A nanobody against a Sphingomonas sugar-binding protein

The target was the substrate-binding protein of an ABC-type sugar transport system from Sphingomonas, possibly just one domain of it.

Target sequence: MSRLSMRRTLIAMAATAALPALAAAAPGGETIYVHQYFSDDSYTEQVGRELDRCTQQGVQAGTLFGTWTPYVIDTPTAICRDGNKYPLE

The binder was a nanobody (VHH) of 118 residues, which began as: QVQLQESGGGLVQPGGSLRLSCIASGRTFSLSRMGWFRQVPGKERTFVSGINLKLGRLYYVNSVKGRFTISRDRAKNTVYLQMNSLKPEDTAVYYCAAAESLGSAVYWGQGTQVTVSS

In silico complex, binder last:
């Protein structure tokens, strides 16, 4: 699953032809992103960007460089937990 | 999949106020951004104000900072633009826009005219 944040879960249910038991890490953290803003729906000319900040209070928006548009691509970069960044899972 | 309906435009004197509303309907749970743009005839649409619906951050073009305030009512799926201290330069058609997280779908309203004139 490309964006698995964890379930399941599917499986536990009983006796299923299931994949091995997951070695899931404990839940926690919040994904942070780079946000790219483009001039139009071709998504070819970037006109703005911002990077989420990881703080002890959680994810906060970073500084926007350039212009805000609705033509946005959000790319995950890390997991934020207690002010620390961890690799994507 | 998402429809946007603007309202609240009109004619107002310099120094006056207007409040624009944008109601989103349809599959609104997937939206990550909503915002306001404006267009003067013969020119491109330009950014006015926006909101990141996931983080709650608010954005303004410099020319409207301190005069305009974007806000939302989550229960009504509505975004507002309170426009105070209006100037003739604010005269334009104001459009609401909304975007989904992955940039695959962008939605626009039909626009509402704001005219600031004595």
């Amino acid at each position: 699953m490309s964006r698995l944040s964890m379930r399941r879960t599917l499986i536990a249910m009983a006796a299923t032809a299931a994949l091995p038991a997951l070695a899931a890490a404990a839940p926690g953290g919040e994904t942070i992103y780079v946000h790219q803003y483009f001039s139009d729906d071709s998504y070819t000319e970037q006109v703005g960007r911002e990077l989420d900040r990881c703080t002890q209070q959680g994810v906060q928006a970073g500084t926007l460089f350039g212009t805000w548009t609705p033509y946005v691509i959000d790319t995950p970069t890390a997991i934020c937990r207690d002010g620390n960044k961890y690799p994507l899972e | 999949q998402v429809q946007l309906q603007e309202s609240g435009g009109g004619l107002v004197q310099p120094g006056g106020s207007l409040r624009l509303s944008c109601i989103a309907s349809g599959r609104t749970f997937s939206l990550s951004r909503m915002g306001w743009f404006r267009q003067v005839p013969g020119k491109e649409r330009t950014f006015v104000s926006g909101i990141n619906l996931k983080l709650g951050r608010l954005y303004y073009v410099n020319s409207v900072k301190g005069r305009f305030t974007i806000s939302r009512d989550r229960a009504k799926n509505t975004v507002y633009l309170q426009m105070n201290s209006l100037k003739p330069e604010d005269t334009a058609v104001y459009y609401c826009a909304a975007a989904e997280s992955l940039g695959s779908a962008v939605y626009w309203g039909q626009g509402t005219q704001v005219t600031v004139s004595s």

The site on the target combined strand residues, including H35, Y37, E50, V59, A61 and Y71 through D74, with loop residues such as Y43, L64, W68 and P70. It offered aromatic and aliphatic surfaces alongside acidic groups. Numbering runs sequentially along each chain and follows no antibody scheme.

All structures and binding effects described here came from computational prediction, and none was measured at the bench. Each mutant was made from, and compared with, the best design so far, called the working design.

1. The first mutant combined R33→Y in CDR1 with A99→F in CDR3. Binder R33 had formed a salt bridge with target D74, hydrogen-bonded to H35 and Y37, and lain against W68 and V72, while binder A99 had touched target P70. The mutant was predicted to bind far more weakly and was set aside. In a shifted pose, the tyrosine hydrogen-bonded to target H35 and D74, but the salt bridge and the bond to Y37 were gone. The phenylalanine spread across target W68, T69, P70 and V72. Either the lost charge or the bulk of the new rings could have been responsible.

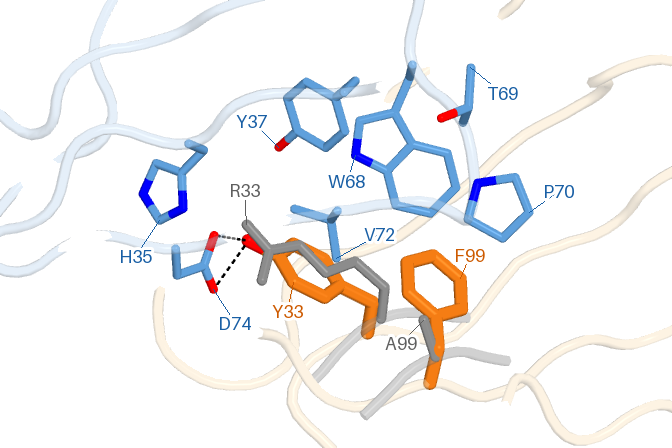
R33→Y and A99→F near target H35, Y37, W68, P70 and D74, with old side chains in gray, new ones in orange and target residues in blue. Throughout, dashed lines are the polar contacts of just the one model drawn; the text goes by what most predictions agree on, which may be fewer bonds.

2. R33→P was paired with L55→I in CDR2. The arginine had supplied the polar network around target D74, and the leucine had rested on target V59 and A61. Much weaker binding was predicted, and neither mutation was kept. The complex could not be modelled reliably, so no new contacts could be read. Proline can neither replace arginine's charge nor donate its hydrogen bonds, which made it the likelier cause, although the isoleucine was not tested separately.

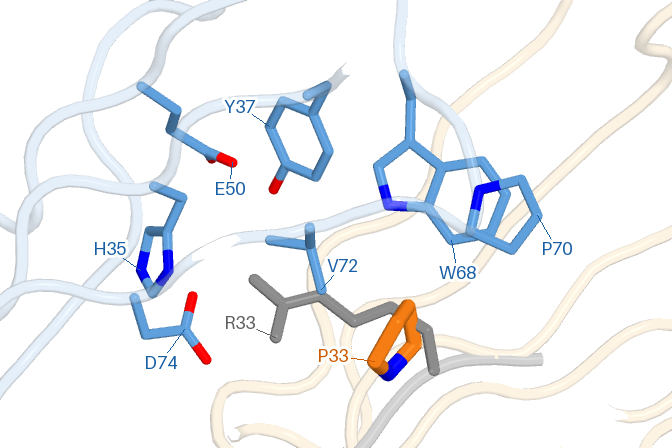
R33→P with target H35, Y37, W68, V72 and D74.

3. G35→W replaced a CDR1 glycine that had only grazed target W68. This mutant was predicted to bind far more weakly, and the glycine stayed. No dependable binding arrangement emerged. A glycine already within reach of the target may have little free space beside it, and a large indole probably obstructed the approach of target W68.

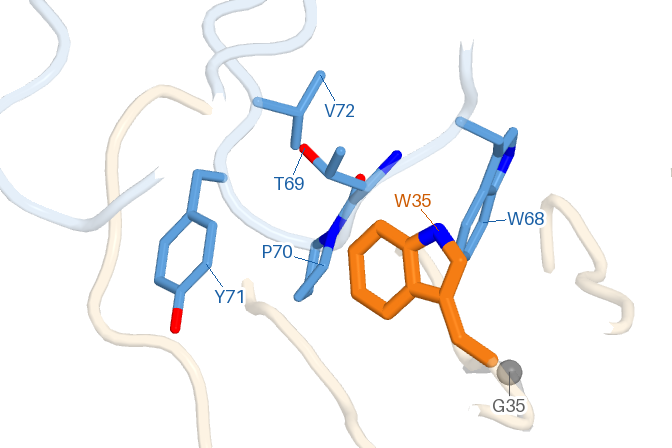
G35→W laid onto the earlier design's pose, beside target W68 through V72.

4. The next mutant carried G50→S in CDR2 and V106→T in CDR3. Binder G50 had been in marginal contact with target W68, and V106 had leaned on target P70 and Y71. Predicted binding was far weaker, so the working design stood. The placement of the nanobody became uncertain. The serine might have crowded target W68, or the threonine's hydroxyl might have disturbed a nonpolar contact, and this mutant alone could not distinguish the two.

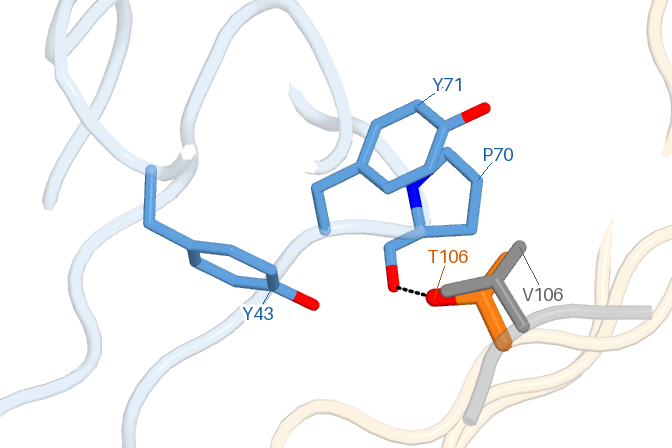
V106→T with target Y43, P70 and Y71.

5. R57→K in CDR2 was made together with S104→L in CDR3. Binder R57 had formed a salt bridge with target E50, touched A61 and hydrogen-bonded to the backbone of G62, whereas S104 had just brushed target Y43. The mutant was predicted to bind more tightly and became the working design. The pose shifted, with the lysine preserving all of the arginine's contacts. The leucine settled against target Y43 and hydrogen-bonded to it through its own backbone. Covering that aromatic ring with a nonpolar side chain was a plausible source of the gain, but neither mutation was isolated.

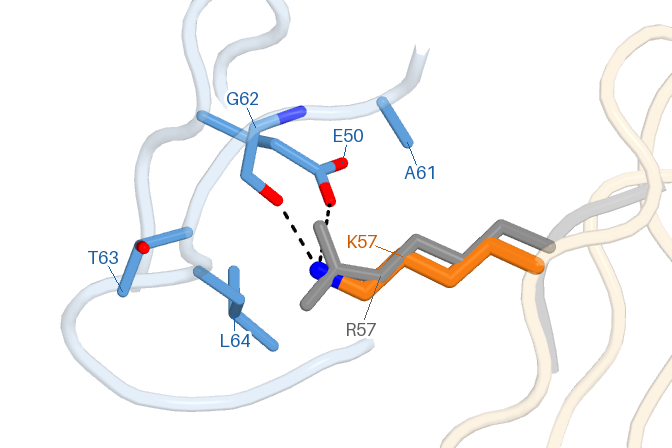
R57→K with target E50, A61, G62, T63 and L64.

6. S32→R and R33→E altered neighboring CDR1 positions. The serine had made no persistent contact with the target, while the arginine still engaged target H35, Y37, W68, V72 and D74. The pair was predicted to bind much more weakly and was discarded. No trustworthy complex was obtained. Glutamate at binder position 33 would have faced the like charge of target D74, and an arginine one position earlier apparently could not compensate, though its own effect remained unknown.

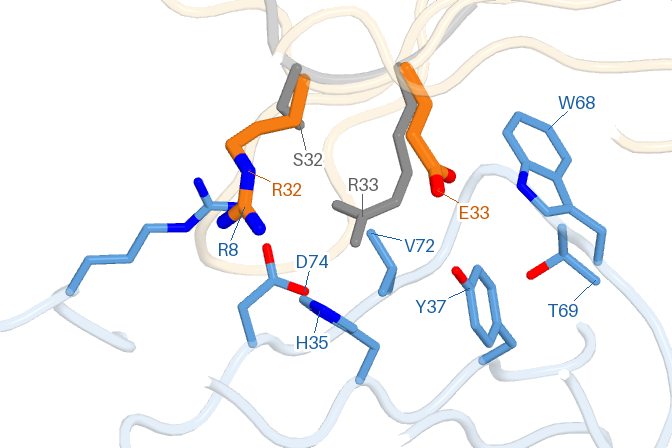
S32→R and R33→E laid onto the earlier design's pose, near target H35, Y37, W68 and D74.

7. K54→R changed a CDR2 residue that had no lasting contact with the target. Predicted binding was essentially unchanged, and the lysine was retained. The arginine nevertheless formed salt bridges with target E30 and D52 and lay against target Y33. Ion pairs at the rim of an interface compete with water and restrain a flexible side chain, which may explain why these brought no net benefit.

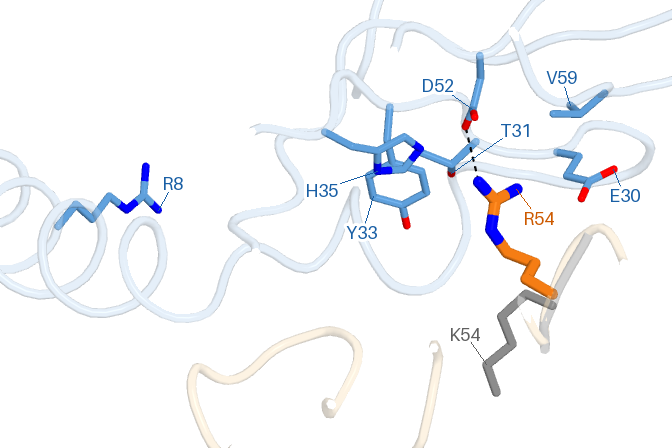
K54→R with target E30, Y33 and D52.

8. L104→I was combined with V106→T. Binder L104 had contacted target Y43 through both side chain and backbone, and V106 had rested on target P70 and Y71. The mutant was predicted to bind about as tightly as the working design and was not adopted. The isoleucine lost the backbone hydrogen bond but touched target I73 as well as Y43. The threonine kept valine's contacts and added hydrogen bonds to target Y43 and the P70 backbone, perhaps just repaying the cost of burying its hydroxyl. Its acceptance here pointed to G50→S as the more likely problem in mutant 4.

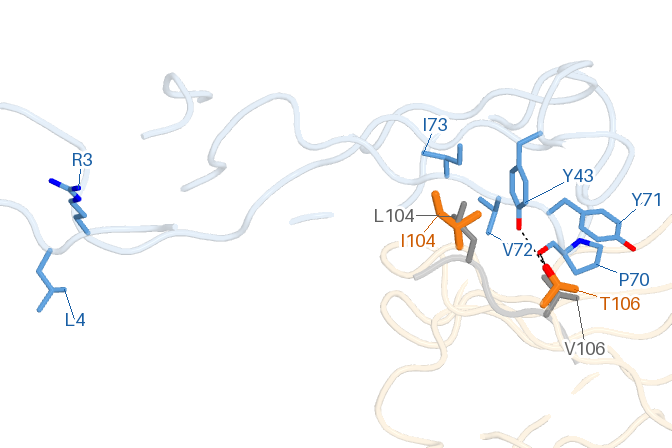
L104→I and V106→T with target Y43, P70, Y71 and I73.

9. Y59→K replaced a CDR2 tyrosine that had hydrogen-bonded to target E50 and fitted against E50, L64 and W68. The prediction was for far weaker binding, and the tyrosine remained. The new lysine formed a salt bridge with target E50 and still touched L64, but it lost W68, and binder K57 lost its own bridge to E50. In effect, one ion pair had replaced another while an aromatic contact disappeared, suggesting that the ring mattered more here than charge.

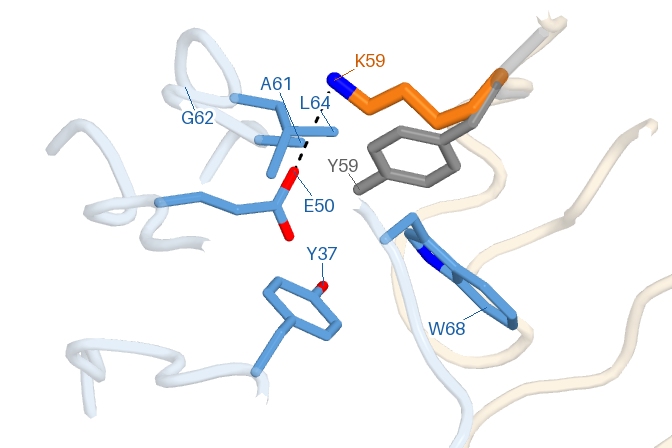
Y59→K with target E50, L64 and W68.

10. R33→H and G35→L came together in CDR1, where the arginine had paired with target D74 and the glycine had lain at the fringe of target W68. This mutant was predicted to bind far more weakly and was dropped. Its position on the target could not be established. Histidine is shorter than arginine and mostly uncharged at neutral pH, and leucine adds bulk where tryptophan had already fared poorly, so either could have accounted for the loss.

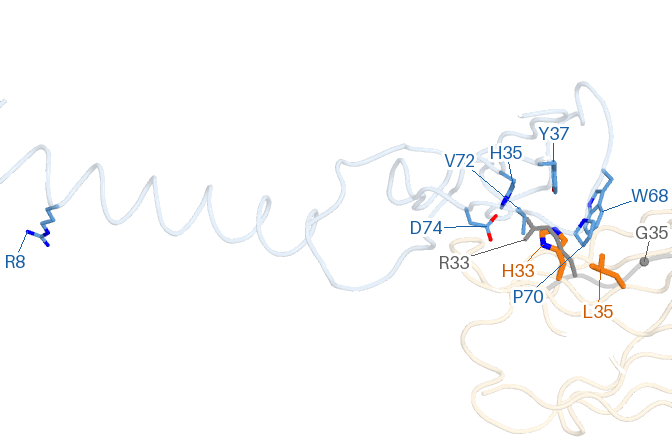
R33→H and G35→L with target H35, Y37, W68, V72 and D74.

11. M34→Y in CDR1 accompanied L104→F. The methionine had scarcely reached target W68, and the leucine had covered target Y43. No appreciable change in binding was predicted, so the working design was left as it was. The tyrosine remained marginal to the interface, while the phenylalanine kept both kinds of contact with target Y43 and extended to I73. Binder position 104 thus seemed to accept several hydrophobic shapes, with no evident reward for greater size.

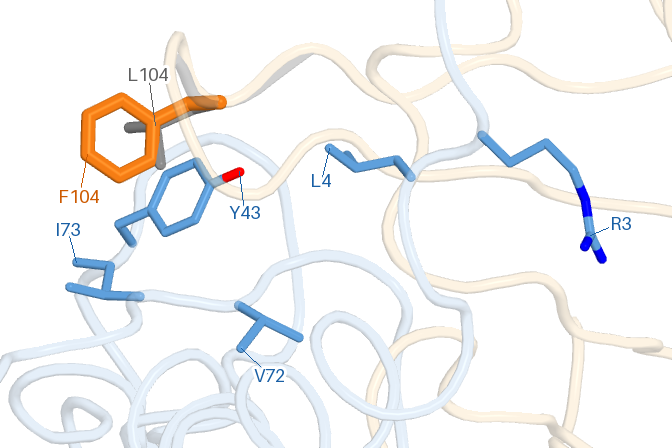
L104→F with target Y43, V72 and I73.

12. K57→Q removed the charge from a binder residue that had bridged to target E50, hydrogen-bonded to the G62 backbone and touched A61. The mutant was predicted to bind about equally well, and the lysine was carried on. The glutamine retained only the contact with target A61. The polar interactions at this position therefore appeared to contribute little, and their loss was unlikely to be the main explanation for mutant 9.

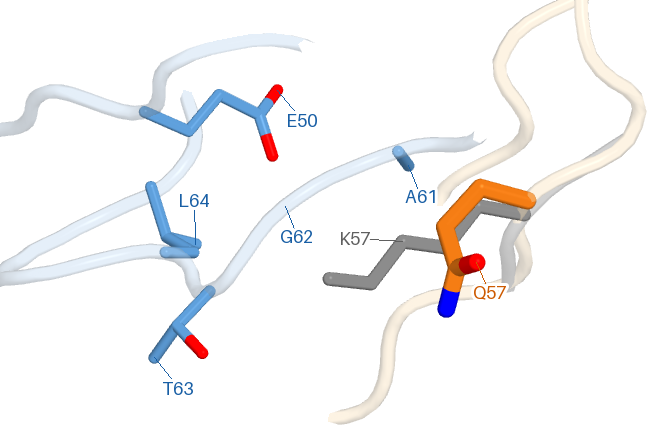
K57→Q with target E50, A61 and G62.

13. G50→N placed an amide on the CDR2 glycine that had skimmed target W68. Binding was predicted to be far weaker, and the mutation was rejected. The asparagine touched target W68 and hydrogen-bonded to it, but binder R33 lost contact with target V72 and binder K57 lost its bridge to E50. The added side chain probably acted as a wedge, making local contacts at the expense of the surrounding fit.

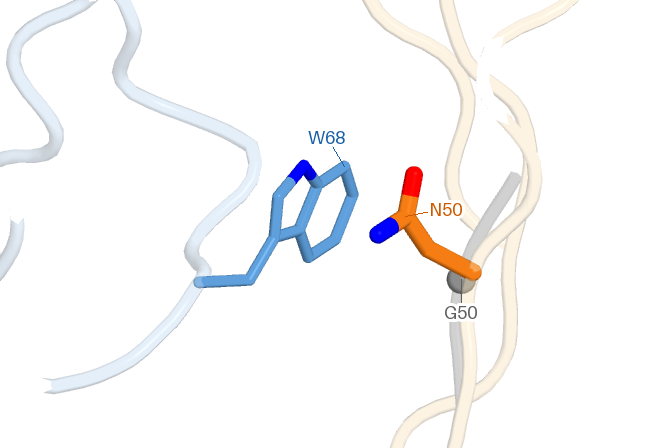
G50→N beside target W68.

14. A99→I enlarged the CDR3 alanine that had touched target P70. This mutant was predicted to bind more tightly, and it became the new working design. The isoleucine contacted both W68 and P70 of the target, and binder S101 gained a hydrogen bond to target D74. Binder A97 lost its contact with P70, and L104 lost its backbone bond to target Y43. The branched side chain most likely filled nonpolar space that alanine had left open. As the sole mutation, it could take the credit.

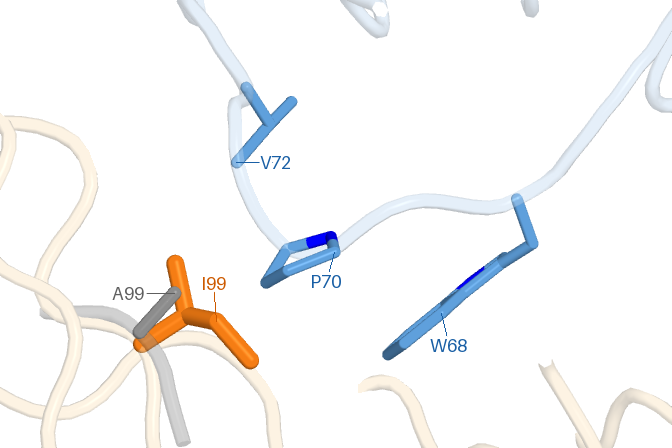
A99→I with target W68, P70 and V72.

15. R33→K exchanged one basic residue for another at the binder position that had engaged target H35, Y37, W68, V72 and D74. Predicted binding stayed about level, and the arginine was kept. The lysine preserved the salt bridge to D74, the hydrogen bond to H35 and the contacts with W68 and V72, but not the bond to Y37. Binder L104 also reached target I73. Alongside the earlier mutants at position 33, this suggested that a long, positively charged side chain was the important feature.

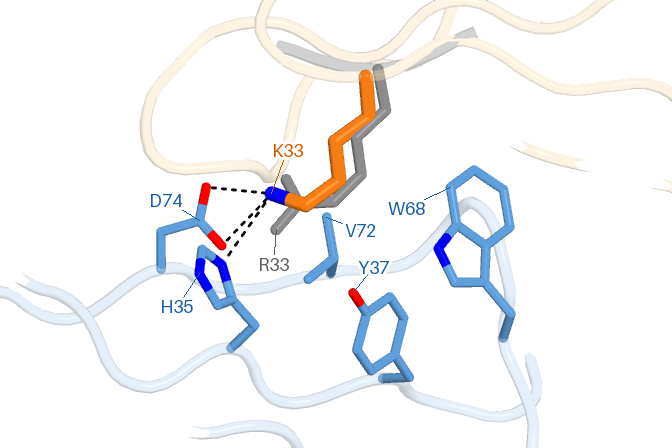
R33→K with target H35, Y37, W68, V72 and D74.

16. G50→E introduced an acidic side chain at the binder glycine bordering target W68. The mutant was predicted to bind far more weakly and was not taken forward. No credible complex was modelled. Burying a charge may have added to the cost, but mutants with neutral serine and asparagine had also suffered, so lack of room was the simplest shared explanation.

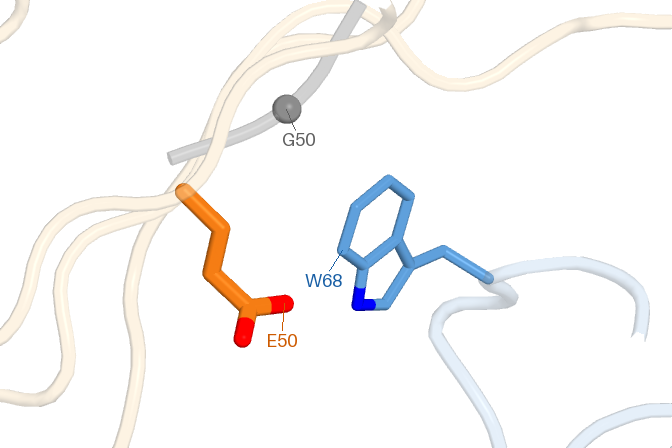
G50→E beside target W68.

The best design overall was mutant 14, which carried R57→K, S104→L and A99→I. It was predicted to bind far more tightly than the starting nanobody, and its interface was modelled with confidence.

Final sequence: QVQLQESGGGLVQPGGSLRLSCIASGRTFSLSRMGWFRQVPGKERTFVSGINLKLGKLYYVNSVKGRFTISRDRAKNTVYLQMNSLKPEDTAVYYCAAIESLGLAVYWGQGTQVTVSS

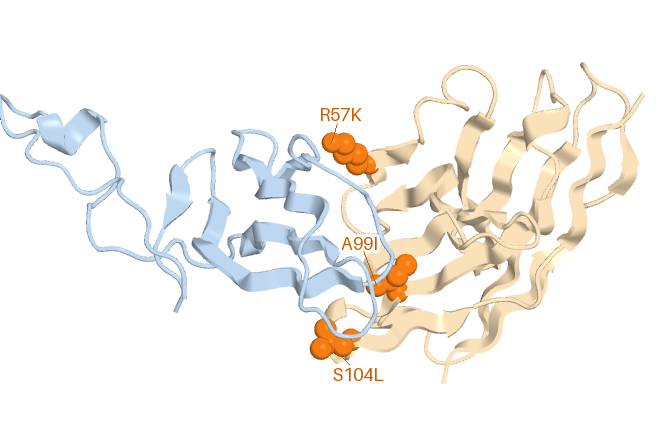
The whole final complex, with the target in pale blue, the binder in pale orange and the side chains that differ from the start as orange spheres.

The predictions favored a binder that closely enclosed target W68 and P70. Binder framework residues F37, F47 and W108, which were never varied, lined this patch together with V106. Isoleucine was preferred to alanine at binder position 99, and tyrosine to lysine at 59, where the ring met target W68 and L64. Binder position 33 appeared to need arginine or lysine to pair with target D74, although the other replacements were tested only in double mutants. A hydrophobic residue at binder position 104 suited target Y43, with leucine, isoleucine and phenylalanine faring similarly.

The predictions argued against replacing binder G35 or G50, which seemed to leave room for target W68, and against giving up the ring at 59 or the positive charge at 33. Salt bridges from binder positions 54 and 57 made little predicted difference, so close nonpolar fit and a well-placed charge opposite target D74 were favored over extra polar contacts at the rim.